# Designing a minibinder for a BsuPI domain protein

The target is an intracellular proteinase inhibitor BsuPI domain-containing protein from Paenibacillus.

Target sequence: MVTTFLSTEQHKDYVTLQFGIHNVAGEDLVISYSSQPYDFIVTDEVGKEVYRWSLNKLFTAEVVERTLNNDEKMSYEERWSFQDHEDKQVPRGKYKIEVIFLIHLPELIEPQSPQYLSISSEVSTNIDK

Starting binder: NRRPMTPAERTRAEIYMDSASVLIAVFERRLKRSKDGGERERLRRKIDSLQKFMMEIDREMRQ

Co-folded model of the target and the binder:
């Protein structure tokens, strides 16, 4: 079994996202992923996307295959500056941050329907201040 | 099956589709170059697994 984690730390001008996956299966796992092992999306209260981390980034077609040992974590850190893709401050309000992991786990997960490896957190902005 | 996808759910599905397509393309290229039977079989299983995953996502998106 692989679990996900996401924590947020809000600062004056940005929120720090610390997130990853944790192998708790009791055995080592062979995993595969590209130069983009995750993405994150910020949506407003009506579900409209205001930010997508990958949108203006370039990724290679390189693929990594590695062993994720039992109890090993793969973790990452990113920031969201409370801005949309045009570097404009988003309106004051509540936002949902969803981290989406793009890591293939064929030996453990053979679902009848897609099983997304993702996790969400909510943040509130007070841009007026 | 029971409800249409929300825009957010569709976006997530599309991101996964794009990622799976990248992995499949790389594994197919490696399969064409590989002469080792064991490696070839392992690559075929990975491609098959990813294709099934994409088919299930596509089924969800058509609701």
């Amino acid at each position: 079994m692989v679990t996900t984690f996401l924590s947020t730390e809000q600062h004056k001008d940005y929120v720090t996202l610390q997130f990853g996956i944790h192998n708790v299966a009791g055995e080592d796992l062979v995993i595969s992923y590209s130069s983009q092992p995750y993405d994150f999306i910020v949506t407003d209260e009506v579900g409209k996307e205001v930010y997508r981390w990958s949108l203006n980034k370039l990724f290679t077609a390189e693929v990594v295959e590695r062993t994720l040992n039992n109890d090993e974590k793969m973790s990452y850190e990113e920031r969201w500056s409370f801005q949309d893709h045009e570097d404009k401050q988003v309106p004051r309000g509540k936002y949902k941050i969803e981290v989406i992991f793009l890591i293939h786990l064929p030996e453990l997960i053979e679902p009848q329907s897609p099983q997304y490896l993702s996790i969400s957190s909510e943040v509130s902005t007070n841009i007026d201040k | 099956n029971r409800r249409p996808m929300t825009p957010a759910e569709r976006t997530r599905a599309e991101i996964y589709m794009d990622s799976a397509s990248v992995l499949i393309a790389v594994f197919e290229r490696r399969l064409k170059r590989s002469k080792d039977g064991g490696e070839r079989e392992r690559l075929r299983r990975k491609i098959d697994s990813l294709q099934k995953f994409m088919m299930e996502i596509d089924r969800e998106m058509r609701q």

Every structure and binding outcome here is computed, and none comes from a measurement.

## The surface around target Val63 and His104

Problem: The binder receives p.Arg10Phe, p.Thr11Arg and p.Leu23Phe. Arg10 has no steady contact, Thr11 grazes target Ile41, Glu49 and Arg52, and Leu23 rests on target Tyr33 and Val63. Do the changes help?

Solution: The mutant ranks worse, so the starting binder remains the working design. Phe23 additionally reaches target Ser32 and His104, while Arg11 pairs with target Glu49 beside the positive Arg52. Hydrogen bonds to target Phe101 and Tyr116 disappear, which may outweigh those gains.

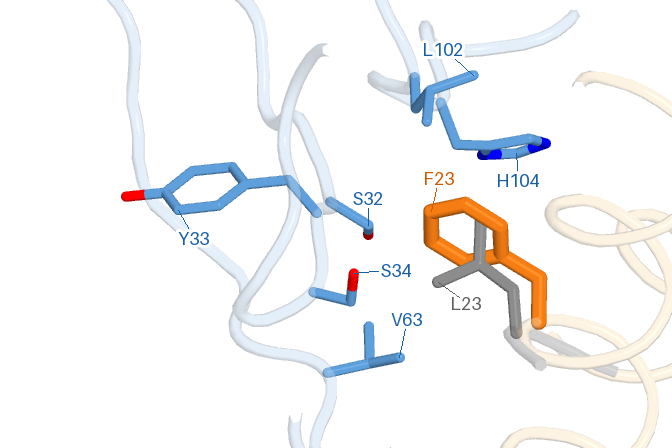
p.Leu23Phe near target Tyr33, Val63 and His104, with the old side chain gray, the new one orange and target residues blue. The close-ups each come from a single predicted structure, whose polar contacts are dashed; some don't hold up in repeat predictions, and the text doesn't count them.

Problem: Binder Phe27 lies against target Val63, and Ser49 skims target His104 and Glu110. What follows from p.Phe27Leu with p.Ser49Leu?

Solution: The calculation strongly disfavors the pair, which is dropped. No reliable placement emerges, so contacts cannot show whether the lost ring or the bulk at position 49 is responsible.

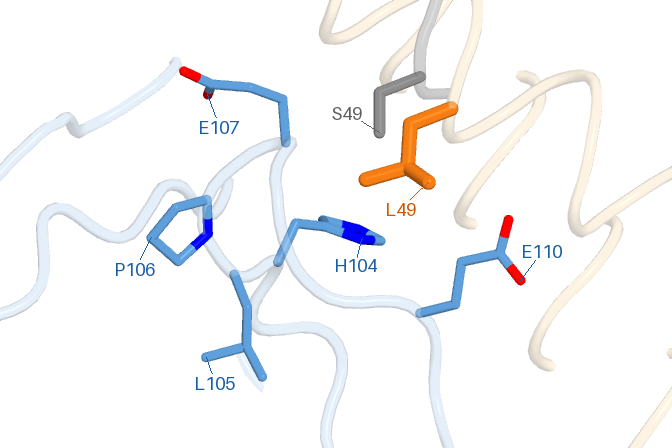
p.Ser49Leu near target His104, Pro106 and Glu110.

Problem: On the binder's second helix, Lys46 forms a salt bridge with target Glu65, and Leu50 touches target His104. How do p.Lys46Asn and p.Leu50Phe fare?

Solution: This mutant is predicted to bind more weakly and is set aside. Asn46 meets target Pro106, and Phe50 stays on target His104. The salt bridge is lost, along with some first-helix contacts, apparently for little return.

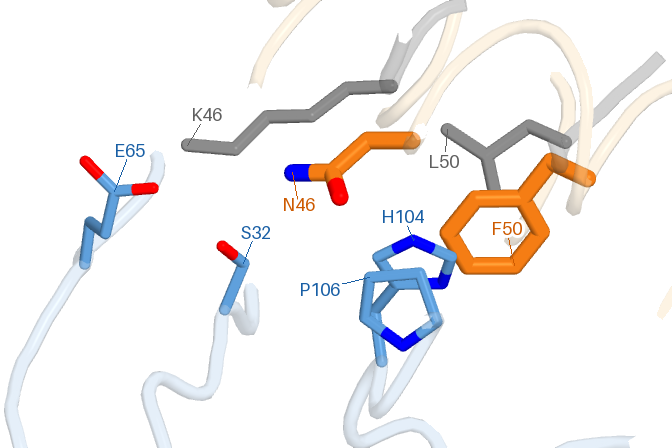
p.Lys46Asn and p.Leu50Phe near target Glu65, His104 and Pro106.

Problem: Now p.Thr11Arg and p.Leu23Phe come with p.Ser49Gly. Thr11 and Ser49 hardly reach the target, while Leu23 contacts target Tyr33 and Val63. What happens?

Solution: The mutant ranks better and becomes the working design. Phe23 spreads over target Ser32, Tyr33, Val63 and His104. Arg11 lies on target Ile41 and hydrogen-bonds to the target's Gly47 backbone, and Gly49 has no steady partner. The broad ring plausibly covers this patch more fully than leucine. However, the first mutant also has Arg11 and Phe23, so the difference lies in adding Gly49, keeping Arg10, or both.

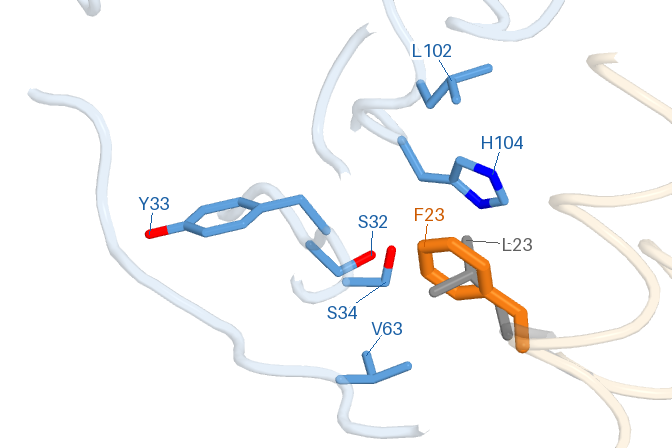
p.Leu23Phe among target Ser32, Tyr33, Val63 and His104.

## The helical face and its surroundings

Problem: Binder Tyr16 contacts target Ile100, Leu102 and Tyr116 and hydrogen-bonds to the target backbone at Phe101 and Leu117. Leu50 now only grazes target His104, while Ala8 and Lys35 lack steady contacts. What do p.Ala8Ile, p.Tyr16Lys, p.Lys35Ser and p.Leu50Tyr do?

Solution: Together they are predicted to stabilize the complex, and all are kept. The binder shifts: Ile8 settles on target Ile41 and Thr43, Tyr50 hydrogen-bonds to target His104, and Arg11 pairs with target Glu49. Lys16 touches only target Tyr116, and Ser35 stays free. The new packing and polar bonds may repay the loss of Tyr16, though no single change can be credited.

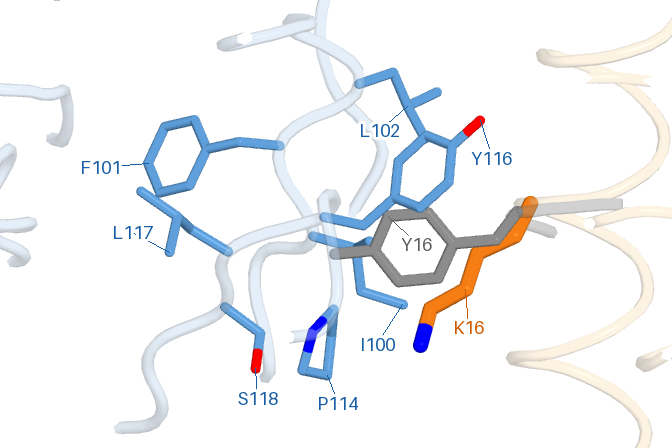
p.Tyr16Lys near target Ile100, Leu102 and Tyr116.

Problem: Binder Asp18, Arg33 and Asp36 have no lasting target partners. Do p.Asp18Asn, p.Arg33Ala and p.Asp36Ser matter?

Solution: The mutant ranks about the same, and the working design stays. The replacements also lack partners, suggesting that these charges together contribute little.

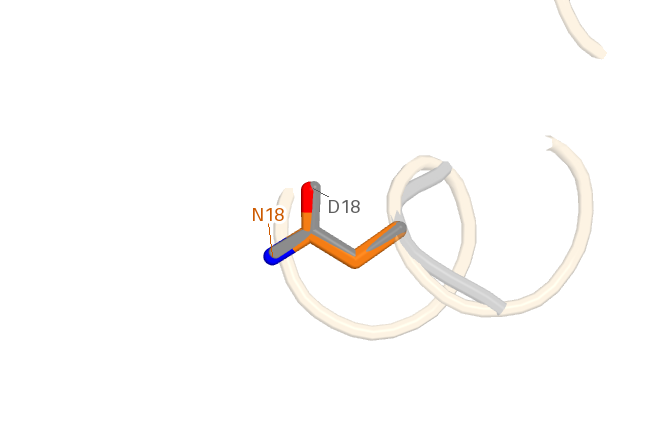
p.Asp18Asn, with no target residue near enough to draw.

## Along the first helix

Problem: Binder Arg11 contacts target Glu49 and Arg52, Phe23 covers the target's Tyr33 patch, and Val26 touches target Glu62 and Val63. How does p.Arg11Tyr, p.Phe23Tyr and p.Val26Ala compare as a set?

Solution: It is far inferior by the score and is discarded. The binder sits differently, with Tyr11 hydrogen-bonded to target Asp39, Tyr23 touching only target His104, and Ala26 disengaged. An added hydroxyl at position 23 and a shorter side chain at 26 may spoil the fit around target Val63.

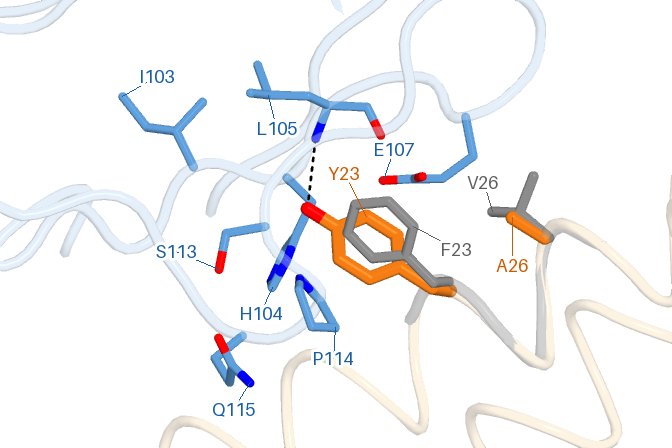
p.Phe23Tyr and p.Val26Ala near target His104 and Pro114, with the old binder overlaid on the new pose.

Problem: Binder Arg11 and Phe23 sit as before, Lys46 pairs with target Glu65, and Phe53 leans on target Tyr116. What comes of p.Arg11Lys, p.Phe23Val, p.Lys46Arg and p.Phe53Val?

Solution: Much weaker binding is predicted, and nothing is kept. The binder's position is uncertain. Since the charges are preserved, shrinking both aromatic side chains is the likelier cause.

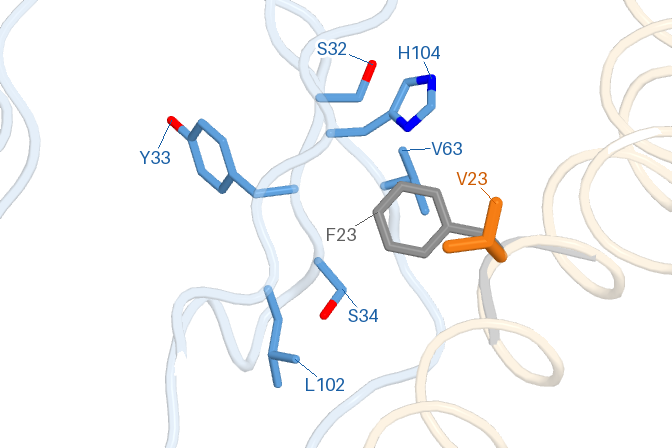
p.Phe23Val overlaid on the earlier pose, near target Tyr33, Val63 and His104.

Problem: Binder Ile8 touches target Ile41 and Thr43, and Arg12 pairs with target Glu98 while lying on Ile100 beside it. Arg29 grazes target Ala61, and Tyr50 hydrogen-bonds to target His104. What about p.Ile8Ser, p.Arg12Gln, p.Arg29Glu and p.Tyr50Trp?

Solution: This set ranks far worse and is dropped. Ser8 hydrogen-bonds to target Glu98, Gln12 retains only target Ile100, and Glu29 has no partner. Trp50 touches target His104 and Pro114 without the hydrogen bond. Losing a salt bridge, that bond and the isoleucine packing probably adds up.

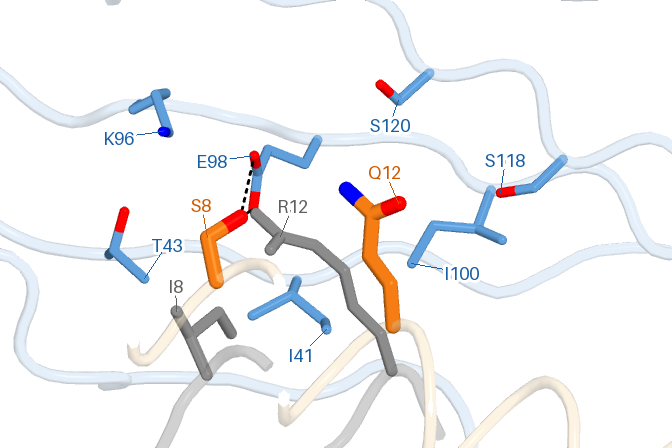
p.Arg12Gln and p.Ile8Ser near target Ile41, Glu98 and Ile100.

Problem: Binder Phe23 and Val26 flank target Val63, whose backbone accepts a hydrogen bond from binder Arg30. Tyr50 holds target His104. How do p.Phe23Asn, p.Val26Arg, p.Arg30Phe and p.Tyr50Leu perform?

Solution: They are heavily disfavored by the calculation and are not kept. No dependable arrangement is found. Plausibly, polar groups suit the hydrophobic positions poorly, while Phe30 and Leu50 cannot supply side-chain hydrogen bonds.

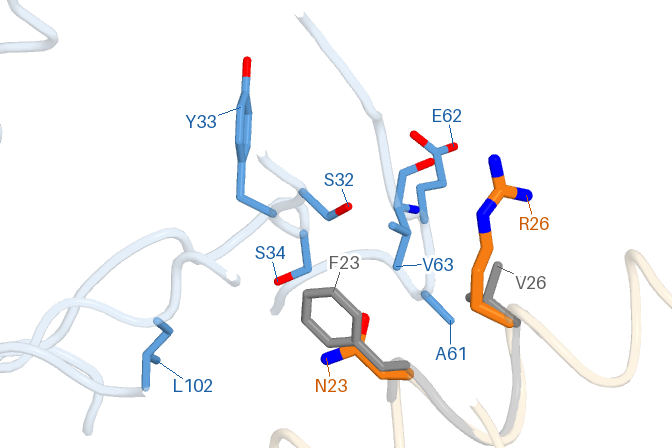
p.Val26Arg and p.Phe23Asn overlaid on the earlier pose, near target Tyr33, Glu62 and Val63.

Problem: Binder Arg11 pairs with target Glu49, Lys16 touches target Tyr116, and Phe23 covers the target's Tyr33 patch. What if p.Lys16Glu joins the reversions p.Arg11Thr and p.Phe23Leu?

Solution: The mutant is predicted to bind far more weakly and is rejected. The binder shifts, leaving Thr11 on target Arg52, Glu16 on target Tyr116, and Leu23 on target His104, Pro106 and Ile109. Giving up the salt bridge and most of the original patch may explain the drop.

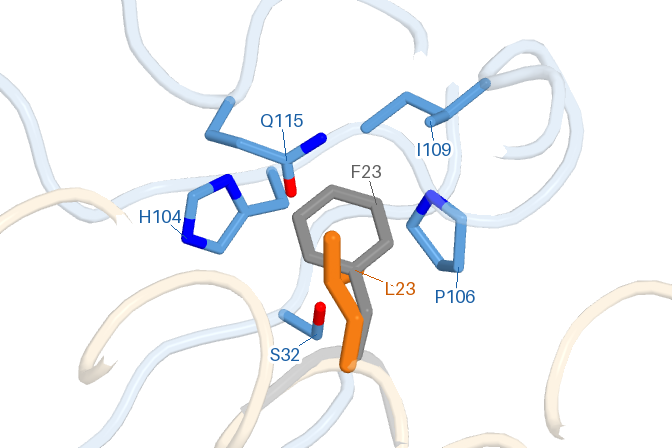
p.Phe23Leu near target His104, Pro106 and Ile109, with the old binder overlaid on the new pose.

Problem: Binder Ile8, Val22 and Phe23 make nonpolar contacts around target Ile41, Ala61 and Tyr33, respectively. What is the effect of p.Ile8Arg, p.Val22Asn and p.Phe23His?

Solution: They are predicted to destabilize the complex greatly and are discarded. Without a trustworthy placement, lost hydrophobic packing is only a likely explanation.

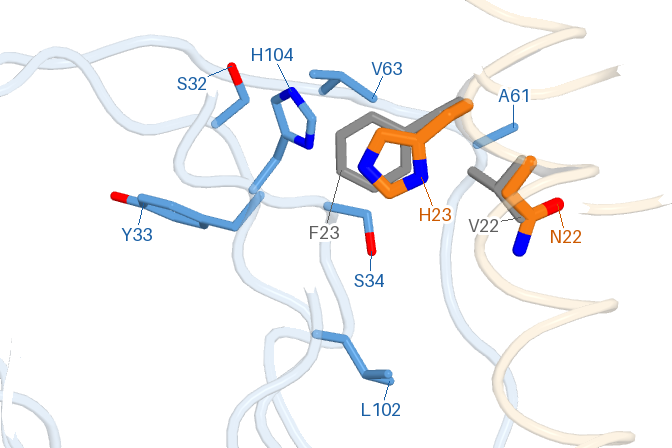
p.Phe23His and p.Val22Asn overlaid on the earlier pose, near target Tyr33, Ala61 and Val63.

## The second helix and the periphery

Problem: Neither Arg2 nor Met54 of the binder steadily touches the target. Do p.Arg2Asn and p.Met54Val make a difference?

Solution: The mutant is superior by the score and becomes the working design. Neither new residue engages the target, although the backbone of binder Lys16 gains a hydrogen bond to target Tyr116. The effect may be indirect, as the contacts do not clearly explain it.

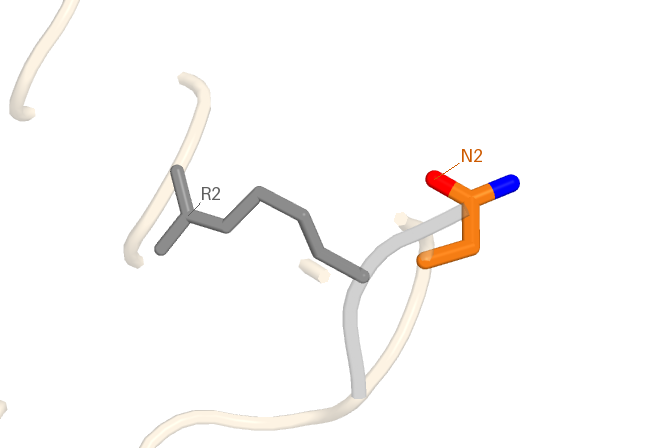
p.Arg2Asn with the old binder overlaid on the new pose and no target residue near enough to draw.

Problem: Binder Arg29 and Arg30 now hydrogen-bond to the target backbone at Ala61 and Val63, and Arg30 also pairs with target Glu65. Lys46 touches target Gln112, and Tyr50 meets target His104, Ser113 and Pro114. What follows p.Arg29Glu, p.Arg30Trp, p.Lys46Leu and p.Tyr50Leu?

Solution: The result ranks far worse, so the working design stands. In a different pose, Trp30 lies on target Ser34, Thr60 and Ala61, both leucines reach target Tyr116, and Glu29 is unpartnered. The lost polar bonds probably help orient the binder.

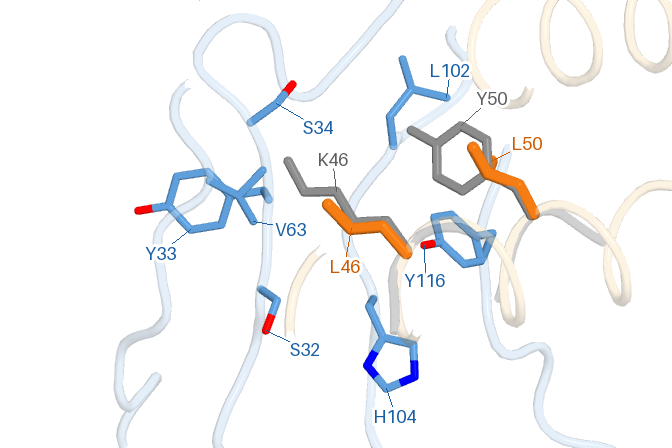
p.Lys46Leu and p.Tyr50Leu near target Val63, His104 and Tyr116, with the old binder overlaid on the new pose.

## Around target Leu102 and Tyr116

Problem: Binder Ile15 rests on target Asp39 and Leu102, and Ala20 skims target Tyr116. How do p.Ile15Thr and p.Ala20Glu fare?

Solution: The calculation disfavors them, and neither is kept. Glu20 hydrogen-bonds to target His104 and Tyr116, but Thr15 retains only target Leu102, and binder Arg11 and Arg12 lose packing. The new bonds apparently fail to compensate.

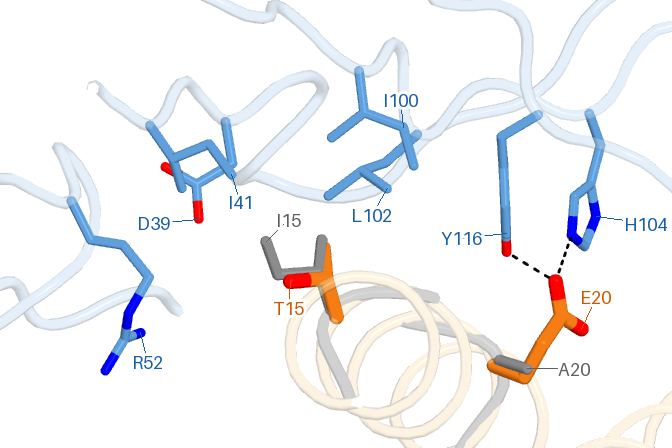
p.Ile15Thr and p.Ala20Glu near target Leu102, His104 and Tyr116.

Problem: Binder Ile15 sits as before, Arg30 bonds to target Val63 and Glu65, and Gly49 grazes target Gln112 and Ser113. What do p.Ile15Asp, p.Arg30Tyr and p.Gly49His produce?

Solution: Predicted binding is much weaker, and the set is dropped. The binder docks differently, with Tyr30 hydrogen-bonded to target Asp39, His49 on target Ala61, and Asp15 near the like-charged target Glu65. Aspartate may also be unwelcome in the original site beside target Asp39.

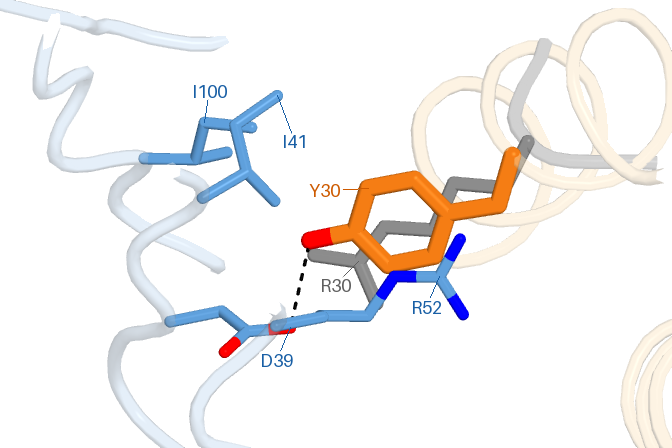
p.Arg30Tyr near target Asp39, Ile41 and Arg52, with the old binder overlaid on the new pose.

Problem: Binder Lys16 contacts target Tyr116, partly through a backbone hydrogen bond, and Val22 touches target Ala61. What happens with p.Lys16Glu and p.Val22Phe?

Solution: By the score this mutant is far inferior, and it is set aside. Glu16 still touches target Tyr116 but lacks the bond. Phe22 reaches target Ser34, Ala61 and Val63, while binder Phe23 loses that valine. The rings may compete, and the charge reversal may also cost.

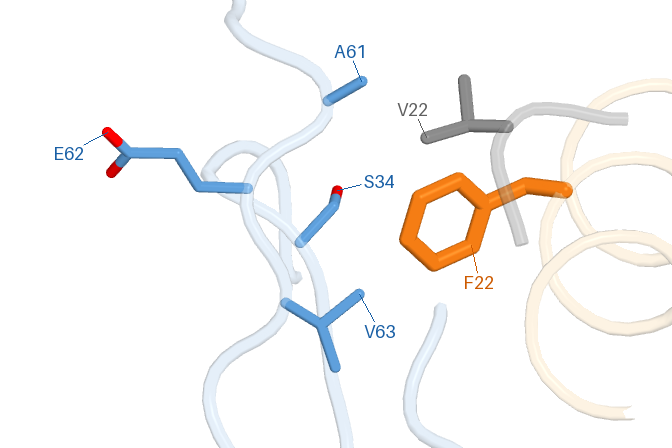
p.Val22Phe near target Ser34, Ala61 and Val63.

Problem: Binder Arg12, Lys16, Arg30 and Tyr50 make polar bonds to target Glu98, Tyr116, Glu65 and His104, respectively. Where do p.Arg12Glu, p.Lys16Ala, p.Arg30Ser and p.Tyr50Asn lead?

Solution: The mutant ranks far worse and is not adopted. Its placement is unresolved, but Glu12 would plausibly repel target Glu98, and the shorter side chains may miss their partners.

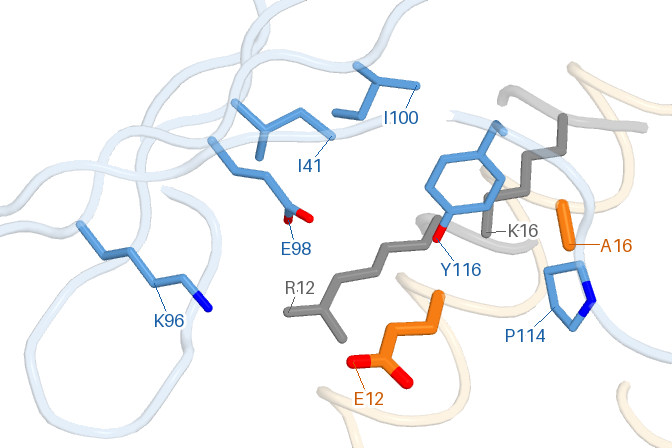
p.Arg12Glu and p.Lys16Ala near target Glu98, Ile100 and Tyr116.

## The whole interface

The best design carries p.Arg2Asn, p.Ala8Ile, p.Thr11Arg, p.Tyr16Lys, p.Leu23Phe, p.Lys35Ser, p.Ser49Gly, p.Leu50Tyr and p.Met54Val. It is predicted to bind far more tightly than the start, with a confidently modelled interface.

Final binder: NNRPMTPIERRRAEIKMDSASVFIAVFERRLKRSSDGGERERLRRKIDGYQKFVMEIDREMRQ

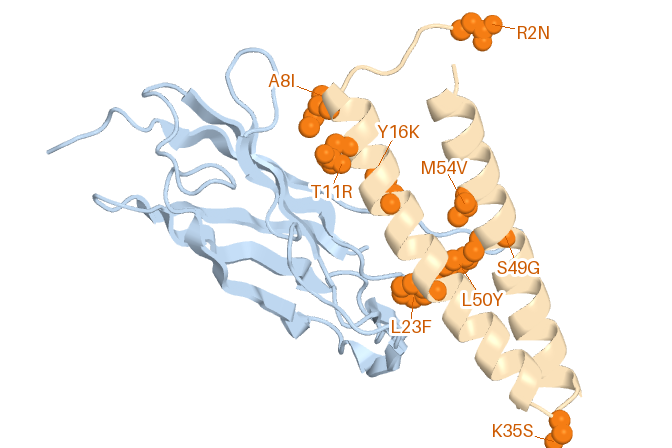
The final complex, with the target pale blue, the binder pale orange and side chains that differ from the start as orange spheres.

The predictions favor a hydrophobic stripe along the binder's first helix: Ile8 on target Ile41, Ile15 on target Leu102, compact valines at 22 and 26, and Phe23 across target Tyr33, Val63 and His104. Around it, they favor arginines at 11, 12 and 30, facing target Glu49, Glu98 and Glu65. On the second helix, Tyr50 offers a ring and a hydrogen bond to target His104, while Phe53 covers target Pro114 and Tyr116.

Because the changes come in groups, these individual preferences are inferences. The predictions argue against smaller or more polar residues at binder position 23, polar residues in the hydrophobic stripe, acidic residues at 12, 15, 16 or 29, and replacing Arg30 or Tyr50.